Student: The target is a SnoaL-like domain-containing protein from Actinomycetota, and the binder is a small designed protein.
Target sequence: MSRENVEIVRRIYAAWVAGSPVESDLLDSEIEWVNPEDAVETGVRRGRGAFASVAESLGDTFGDLRVDFERFIDVGDRVVVIGTMRGHGRGSGIEIERRQGYVWTIRDGRAVRFEWFSDPGAALEAAGLDRDR
Starting binder sequence: SNISYAEVYFIYVEAIDQGKGKTLEDKLKYAKELLAEEEAKKDGSKLNKLKIKALKDLIKLIEFRIKEKKQ

In silico complex, binder last:
Amino acid sequence: MSRENVEIVRRIYAAWVAGSPVESDLLDSEIEWVNPEDAVETGVRRGRGAFASVAESLGDTFGDLRVDFERFIDVGDRVVVIGTMRGHGRGSGIEIERRQGYVWTIRDGRAVRFEWFSDPGAALEAAGLDRDR
Amino acid sequence: SNISYAEVYFIYVEAIDQGKGKTLEDKLKYAKELLAEEEAKKDGSKLNKLKIKALKDLIKLIEFRIKEKKQ
């Protein structure tokens, strides 16, 4: 059910906001955290441990880190999230505010892939949608 | 304040990736603009020095990635 996939994604973000570990049964053992090819630090990190480590590093770096959701789009086995990432550098106080797109791939009730995009249109395209949708 | 190199580096990675340009060449240009702005401040603070260091390291990384793509 497409509603179930969106709920899985919402629970992942809720754990991140709470500073809590994501429930391991929501994540595939080989889940990929994907930095897109055009990112300064492109690459793919694989596994629950690597996924948790990236999330922990972000939380250690940024206080009040959260995503203010604009849209959830359920497309087959994917959930596209359009939202604004907000927070501040814990040491510097520098505010961050980044409108982004996220693509979650869900299989058998588990997230198997997460990719972020600095351009929300790119996230839509990656999921096979029109950039203007 | 307990400002670290890692925090400053990550903030600039995010800023460069959020810029208007999508190519590595666009990102290099933006990183150089940010470095020039920071060097022009001449304030000598710990944060200023960390920003300059992080931006120089990011410029080297992006230059390396551009060379890698041309081979």
């Amino acid at each position: 059910m497409s509603r179930e996939n969106v709920e899985i994604v919402r629970r992942i973000y809720a754990a991140w906001v709470a500073g809590s570990p994501v429930e391991s049964d929501l994540l595939d053992s080989e889940i990929e955290w994907v930095n897109p090819e055009d990112a300064v630090e492109t690459g793919v990190r694989r596994g629950r441990g690597a996924f948790a480590s990236v999330a922990e590093s972000l939380g250690d770096t940024f206080g009040d880190l959260r995503v203010d959701f604009e849209r959830f789009i359920d497309v087959g086995d994917r959930v596209v999230v359009i939202g604004t990432m907000r927070g501040h550098g814990r040491g510097s106080g520098i505010e961050i505010e980044r409108r982004q797109g996220y693509v979650w791939t869900i299989r058998d009730g588990r997230a198997v892939r997460f990719e972020w995009f600095s351009d929300p249109g790119a996230a839509l395209e990656a999921a096979g949608l029109d950039r203007d949708r | 304040s307990n400002i670290s190199y890692a925090e400053v580096y990550f903030i600039y990675v995010e800023a460069i990736d959020q810029g208007k340009g999508k190519t590595l060449e666009d990102k290099l240009k933006y990183a150089k603009e940010l470095l020039a702005e920071e060097e022009a401040k001449k304030d000598g603070s710990k944060l200023n020095k960390l920003k300059i260091k992080a931006l120089k390291d990011l410029i080297k990384l992006i230059e390396f990635r551009i060379k890698e793509k041309k081979q």
Every structure and every effect on binding discussed here is computed, not measured in a laboratory. Start with F10L, in the binder's first helix. If we swap in this variant, does the binder hold onto the target any differently?

Tutor: Yes, it is predicted to hold on better, so F10L becomes the current lead. Binder F10 lies against target T61 and F62, and L10 rests on the same two residues. The contacts alone don't separate them. One inference is that a smaller, flexible, nonpolar side chain fits this patch more easily than a rigid ring.

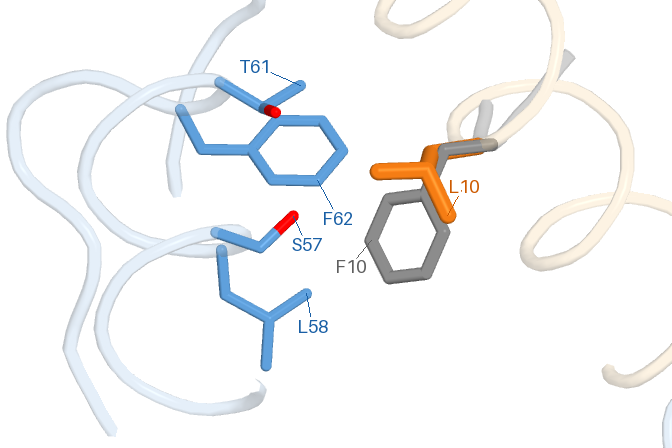
Close-up of binder edit F10L, with the old side chain in gray, the new one in orange and target residues including T61 and F62 in blue. Only one of the repeated predictions is pictured each time, with dashes for its possible hydrogen bonds; only those that persist from model to model count as bonds in the text.

Student: Next is Q18M, further along the same helix. Is it tolerated without loss of affinity?

Tutor: No, some affinity is predicted to be lost, and the current lead stays. Binder Q18 touches target R98 and S118, while M18 keeps only the contact with R98. Methionine is nonpolar and can't hydrogen-bond through its side chain as glutamine can, which may suit this polar spot less well.

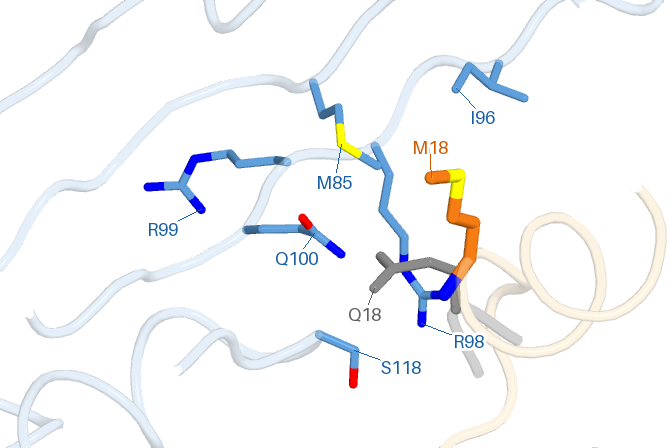
Close-up of binder edit Q18M, with target residues including R98 and S118.

Student: Round three is I3H, in the loop before the first helix. Could you give me your best estimate of whether it strengthens, weakens or preserves binding to the target?

Tutor: It weakens binding, and by a wide margin, in this prediction. The current lead is unchanged. Binder I3 sits against target G91 and S92. With H3, the model can't place the complex reliably, so there are no new contacts to compare. Histidine is more polar than isoleucine, which may cost the loop its nonpolar contact.

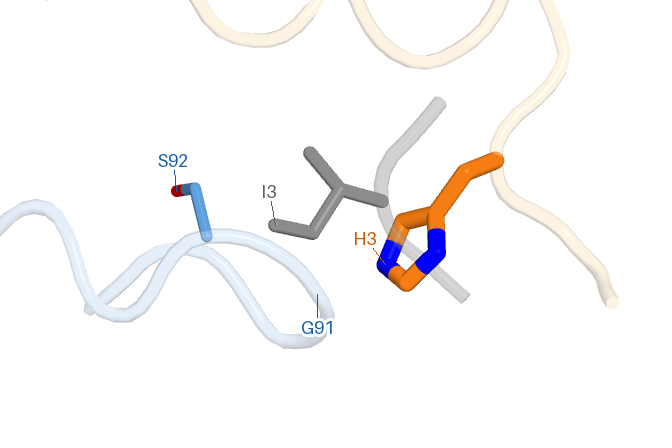
Close-up of binder edit I3H, with target residues G91 and S92.

Student: What about I3Y, at the same position? Does the binder hold on any differently?

Tutor: Yes, it is predicted to lose some hold, though the drop is smaller than with histidine. We keep the current lead. Y3 still reaches target G91 and S92, and binder E7 even gains a contact with S92. Meanwhile, binder R65 loses a hydrogen bond to the backbone of target E37. Perhaps the larger aromatic ring is harder to accommodate than compact isoleucine.

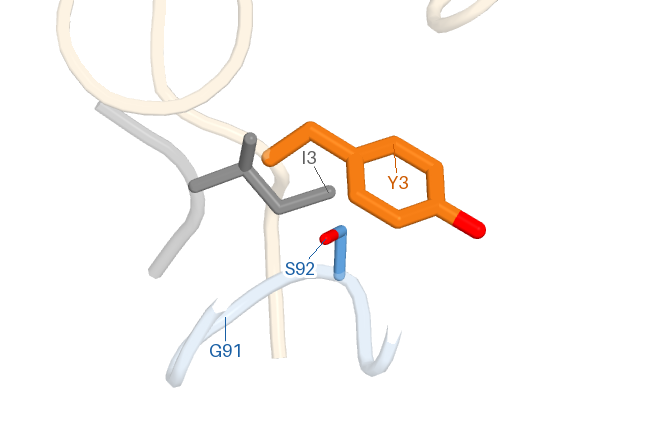
Close-up of binder edit I3Y, with target residues G91 and S92.

Student: Now K27L, in the binder's second helix. Is that tolerated without loss of affinity?

Tutor: No, the prediction is a loss of affinity, and the edit is not carried forward. The side chain of binder K27 hydrogen-bonds to the backbone of target D38. L27 can't do that; it lies against target A39 and V40 instead. Binder E14 also picks up a salt bridge with target R98, yet the design still ranks lower. The likely reason is that the added nonpolar contact doesn't repay the lost polar one.

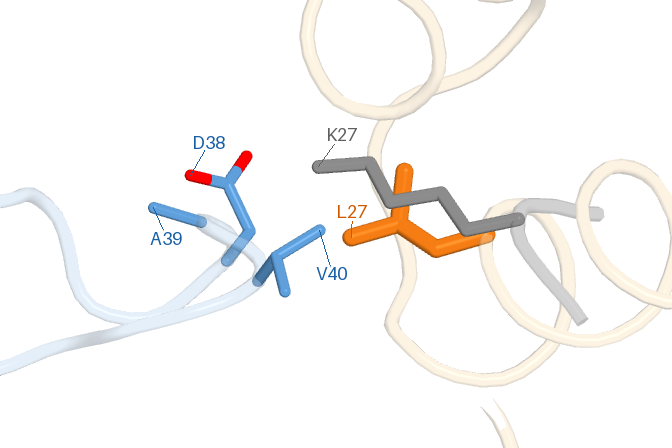
Close-up of binder edit K27L, with target residues D38, A39 and V40.

Student: Let's move to the third helix, with L58Q on the binder. What's your best estimate: stronger, weaker or preserved binding?

Tutor: Much weaker, by this estimate, so the current lead stands. Binder L58 has only a marginal contact with target V40, and the Q58 version gives no trustworthy placement on the target. So small a contact doesn't explain so large a drop. A polar side chain replacing a nonpolar one might disturb the binder itself, but that is only a possibility.

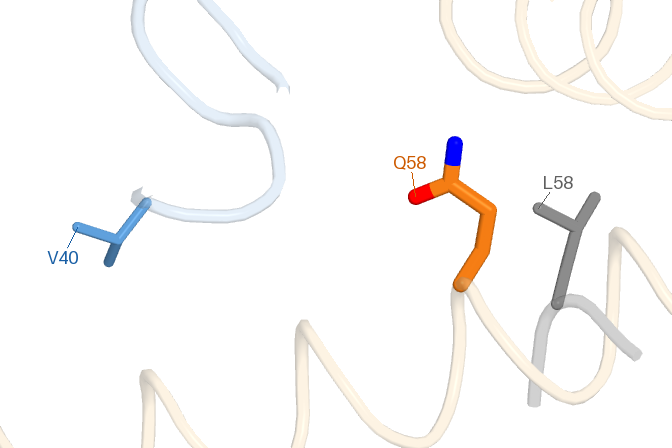
Close-up of binder edit L58Q, with target residue V40.

Student: If we swap in L24M, in the second helix, does the binder hold on any differently?

Tutor: Not really; the prediction is about the same as before, and the current lead remains. Binder L24 only grazes target D38 and A39, whereas M24 makes a fuller contact with D38. On the other side of the ledger, binder R65 loses its hydrogen bonds to the backbone of target E37 and A39. Those changes may offset each other, and both side chains are nonpolar and similar in size.

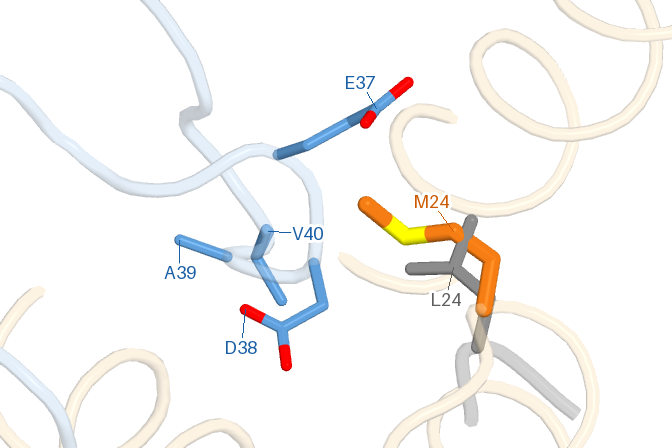
Close-up of binder edit L24M, with target residues including D38 and A39.

Student: And I16L, back in the first helix: is it tolerated without loss of affinity?

Tutor: Yes, it is tolerated, with predicted affinity essentially unchanged. It brings no gain, so we keep I16. Both side chains rest on target V40, as expected of two nonpolar residues of equal size. Elsewhere, binder E14 gains a salt bridge with target R98, while binder R65 loses hydrogen bonds to the backbone of target E37 and A39.

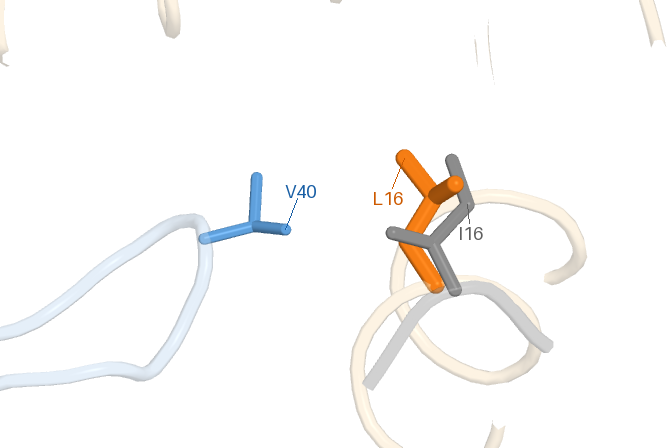
Close-up of binder edit I16L, with target residue V40.

Student: The next residue along gives round nine, D17F. Would you estimate that it strengthens, weakens or preserves binding?

Tutor: It weakens binding severely, according to the prediction, and D17 stays in the current lead. Binder D17 touches target A39, V40 and W116. Its side chain hydrogen-bonds to the backbone of V40, and its own backbone hydrogen-bonds to S118. F17 yields no dependable bound arrangement. Phenylalanine is large and can't make the side chain's hydrogen bond, so either trait could be to blame.

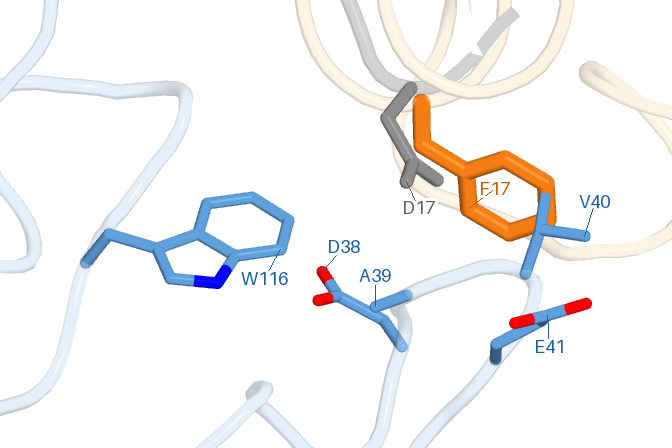
Close-up of binder edit D17F, laid onto the earlier design's pose, with target residues including A39, V40 and W116.

Student: Then try D17N, which is much closer in shape. Does the binder hold on any differently?

Tutor: Yes, it is predicted to lose hold, though less drastically than with phenylalanine. The edit is dropped. N17 keeps both hydrogen bonds, to the V40 backbone and to S118, and still touches target A39 and V40. What goes missing is the contact with W116. Asparagine also lacks aspartate's negative charge, so that charge may matter here, but the contacts don't prove it.

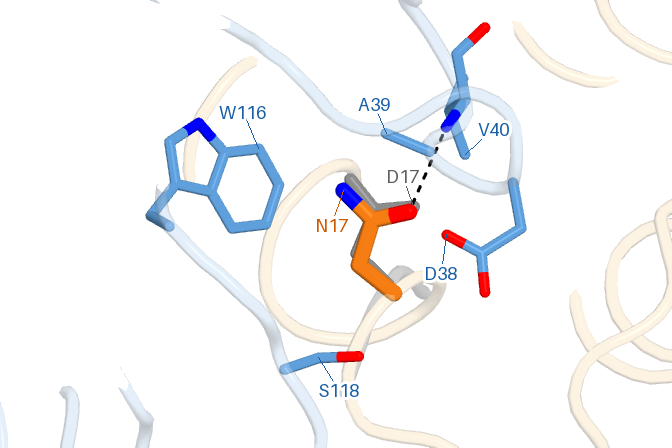
Close-up of binder edit D17N, with target residues including V40, W116 and S118.

Student: Back to position 10, where the current lead has leucine. Is L10M tolerated without loss of affinity?

Tutor: Yes, it is tolerated, with affinity predicted to be about the same. L10 stays in the current lead. M10 meets the same target residues, T61 and F62. Methionine, like leucine, is nonpolar and flexible, which probably explains why the exchange matters so little.

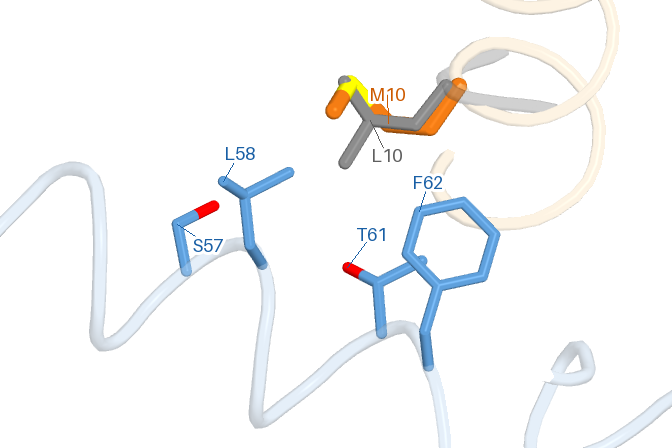
Close-up of binder edit L10M, with target residues including T61 and F62.

Student: What's your best estimate for S1N, at the very start of the binder: strengthens, weakens or preserves?

Tutor: Preserves it, by this estimate, and the current lead doesn't change. Binder S1 and its replacement N1 both make only a faint contact with target G91. Binder L47, in the third helix, gains a contact with target I94, but the ranking barely moves. Swapping one small polar residue for another at a marginal contact would be expected to do little.

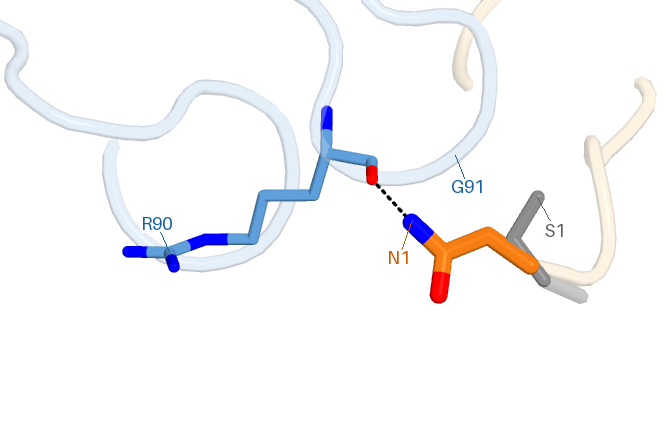
Close-up of binder edit S1N, with target residues R90 and G91.

Student: Suppose we swap in Y12M, in the first helix. Does the binder hold onto the target any differently?

Tutor: Yes, it is predicted to hold on better, and Y12M joins F10L in the current lead. The contacts don't explain why. Neither Y12 nor M12 touches the target steadily. Binder L47 again gains a contact with target I94, but the same gain came with S1N and brought no improvement there. An effect within the binder is possible, though nothing here demonstrates one.

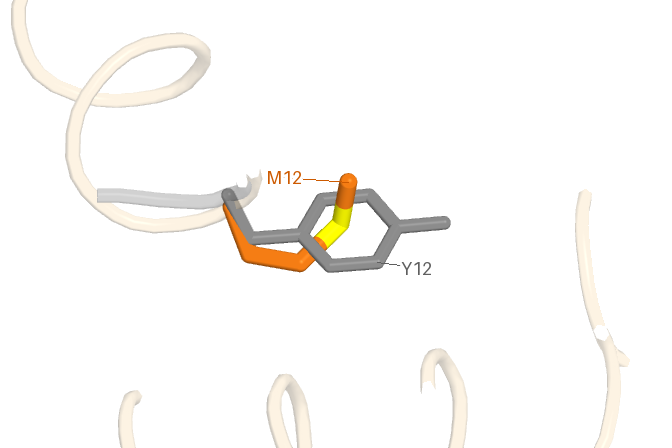
Close-up of binder edit Y12M, with no target residue close enough to be drawn.

Student: Y9N is next, in the same helix. Is it tolerated without loss of affinity?

Tutor: Yes, it is tolerated, with predicted affinity about level, so the current lead keeps Y9. Binder Y9 both hydrogen-bonds to and lies against target E41, while the shorter N9 scarcely reaches it. Binder V13 gains contacts with target V40 and E41, which may compensate for what is lost.

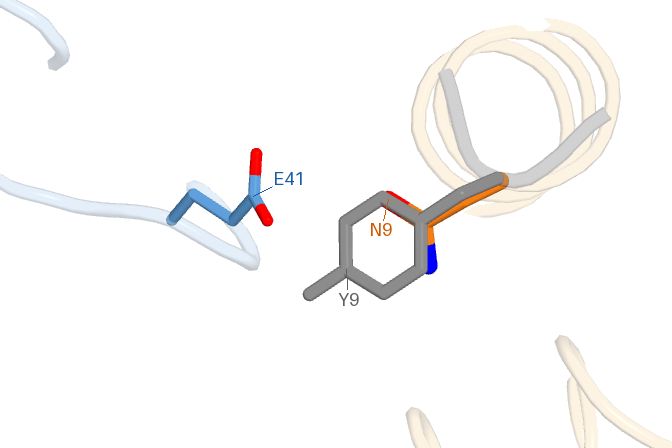
Close-up of binder edit Y9N, with target residue E41.

Student: Now consider E14M, one turn further on. Would you say it strengthens, weakens or preserves binding?

Tutor: Strengthens, by this estimate, and E14M enters the current lead. Binder E14 contacts target R98 and forms a salt bridge with it. M14 gives up the salt bridge but touches F62 and I96 as well as R98. Nearby, binder Q18 gains hydrogen bonds to R98 and to the backbone of R99 and S118. A plausible reading is that a nonpolar side chain uses this patch better than a charged one.

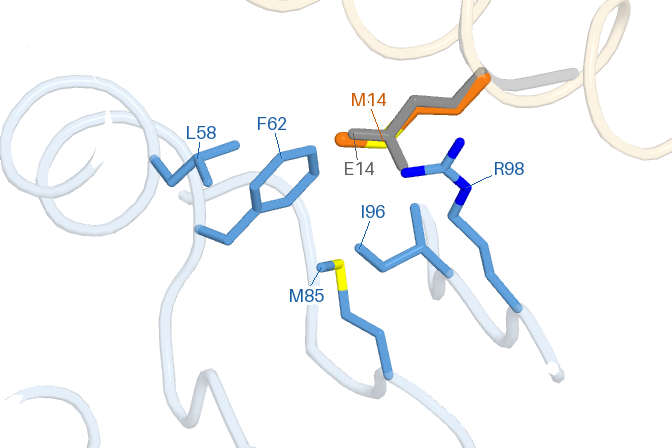
Close-up of binder edit E14M, with target residues including F62, I96 and R98.

Student: Does M14Y, at that same position, make the binder hold on any differently?

Tutor: Not really; the predicted hold is about the same, and the current lead keeps M14. Y14 retains the contacts with target F62, I96 and R98 and adds M85. In exchange, binder D17 loses its contact with W116, and Q18 loses its hydrogen bonds to R98 and to the S118 backbone. The larger ring's extra reach may be cancelled by those losses.

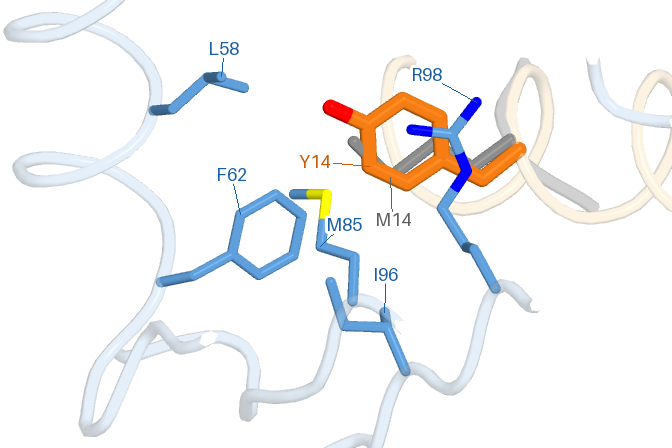
Close-up of binder edit M14Y, with target residues including F62, M85, I96 and R98.

Student: Let's revisit the second helix with K27Y. Is it tolerated without loss of affinity?

Tutor: No, a large loss of affinity is predicted, and K27 stays. Y27 keeps the hydrogen bond to the backbone of target D38 and adds contacts with A39 and V40. However, binder D17 loses its own contacts with A39 and V40, and Q18 loses its hydrogen bond to R98. The bulky ring may be displacing D17, though that is an inference.

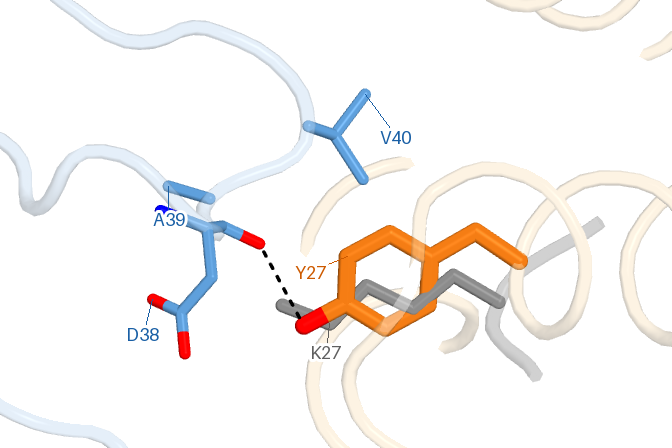
Close-up of binder edit K27Y, with target residues D38, A39 and V40.

Student: And L61R, in the third helix? Strengthens, weakens or preserves?

Tutor: Preserves it, by this estimate, so the current lead is unchanged. Binder L61 barely meets target V40 and E41, whereas R61 lies against E41 and forms a salt bridge with it, as opposite charges can. Binder V13 also gains contact with E41. Against that, Q18 loses contact with S118 and K22 loses contact with D119, which may cancel the benefit.

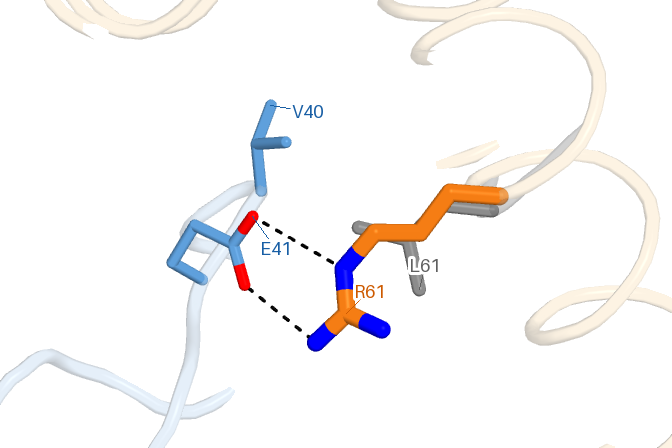
Close-up of binder edit L61R, with target residues V40 and E41.

Student: So which design comes out on top?

Tutor: The best one carries F10L/Y12M/E14M, and it is predicted to bind far better than the starting design.
Final binder sequence: SNISYAEVYLIMVMAIDQGKGKTLEDKLKYAKELLAEEEAKKDGSKLNKLKIKALKDLIKLIEFRIKEKKQ

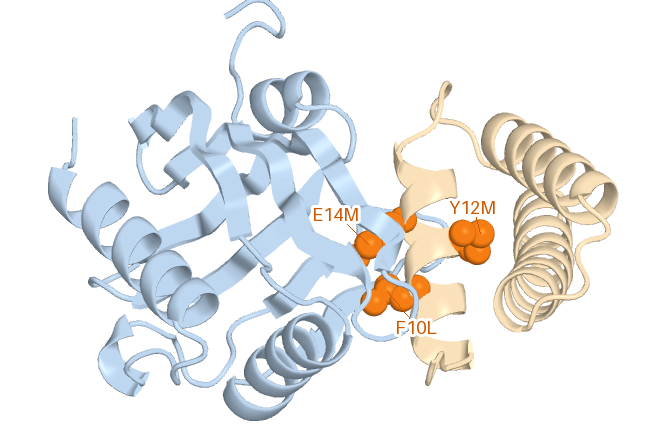
The whole final complex, with the target in pale blue, the binder in pale orange and the side chains that differ from the start shown as orange spheres.

Student: What does this target want from a binder?

Tutor: The predictions favor a first helix that combines nonpolar contacts with a few well-kept polar ones. At position 10, facing target T61 and F62, choose a flexible nonpolar side chain: leucine ranks above phenylalanine, and methionine matches leucine. At position 14, near F62, I96 and R98, methionine ranks above glutamate, and tyrosine does as well as methionine.

Keep aspartate at position 17, by target V40 and W116, since both asparagine and phenylalanine rank lower. Keep glutamine at 18, by R98 and S118, rather than methionine. Keep lysine at 27, by the D38 backbone; leucine and tyrosine both lose ground there, even while adding contacts. In the loop, isoleucine at position 3 suits G91 and S92 better than histidine or tyrosine.

Other positions are more forgiving. The single swaps tried at 1, 9, 16, 24 and 61 leave the prediction about level, so a new contact, even a salt bridge, is no guarantee of improvement. Binder E7, which bonds with the target's stretch from R90 to S92, and K22, which pairs with D119, look useful in the model but were never varied.

Two lessons remain uncertain in their cause: methionine is favored over tyrosine at 12, and leucine over glutamine at 58, without target contacts that explain either. Above all, avoid bulky rings at 17 and 27, and don't judge a residue only by what it touches.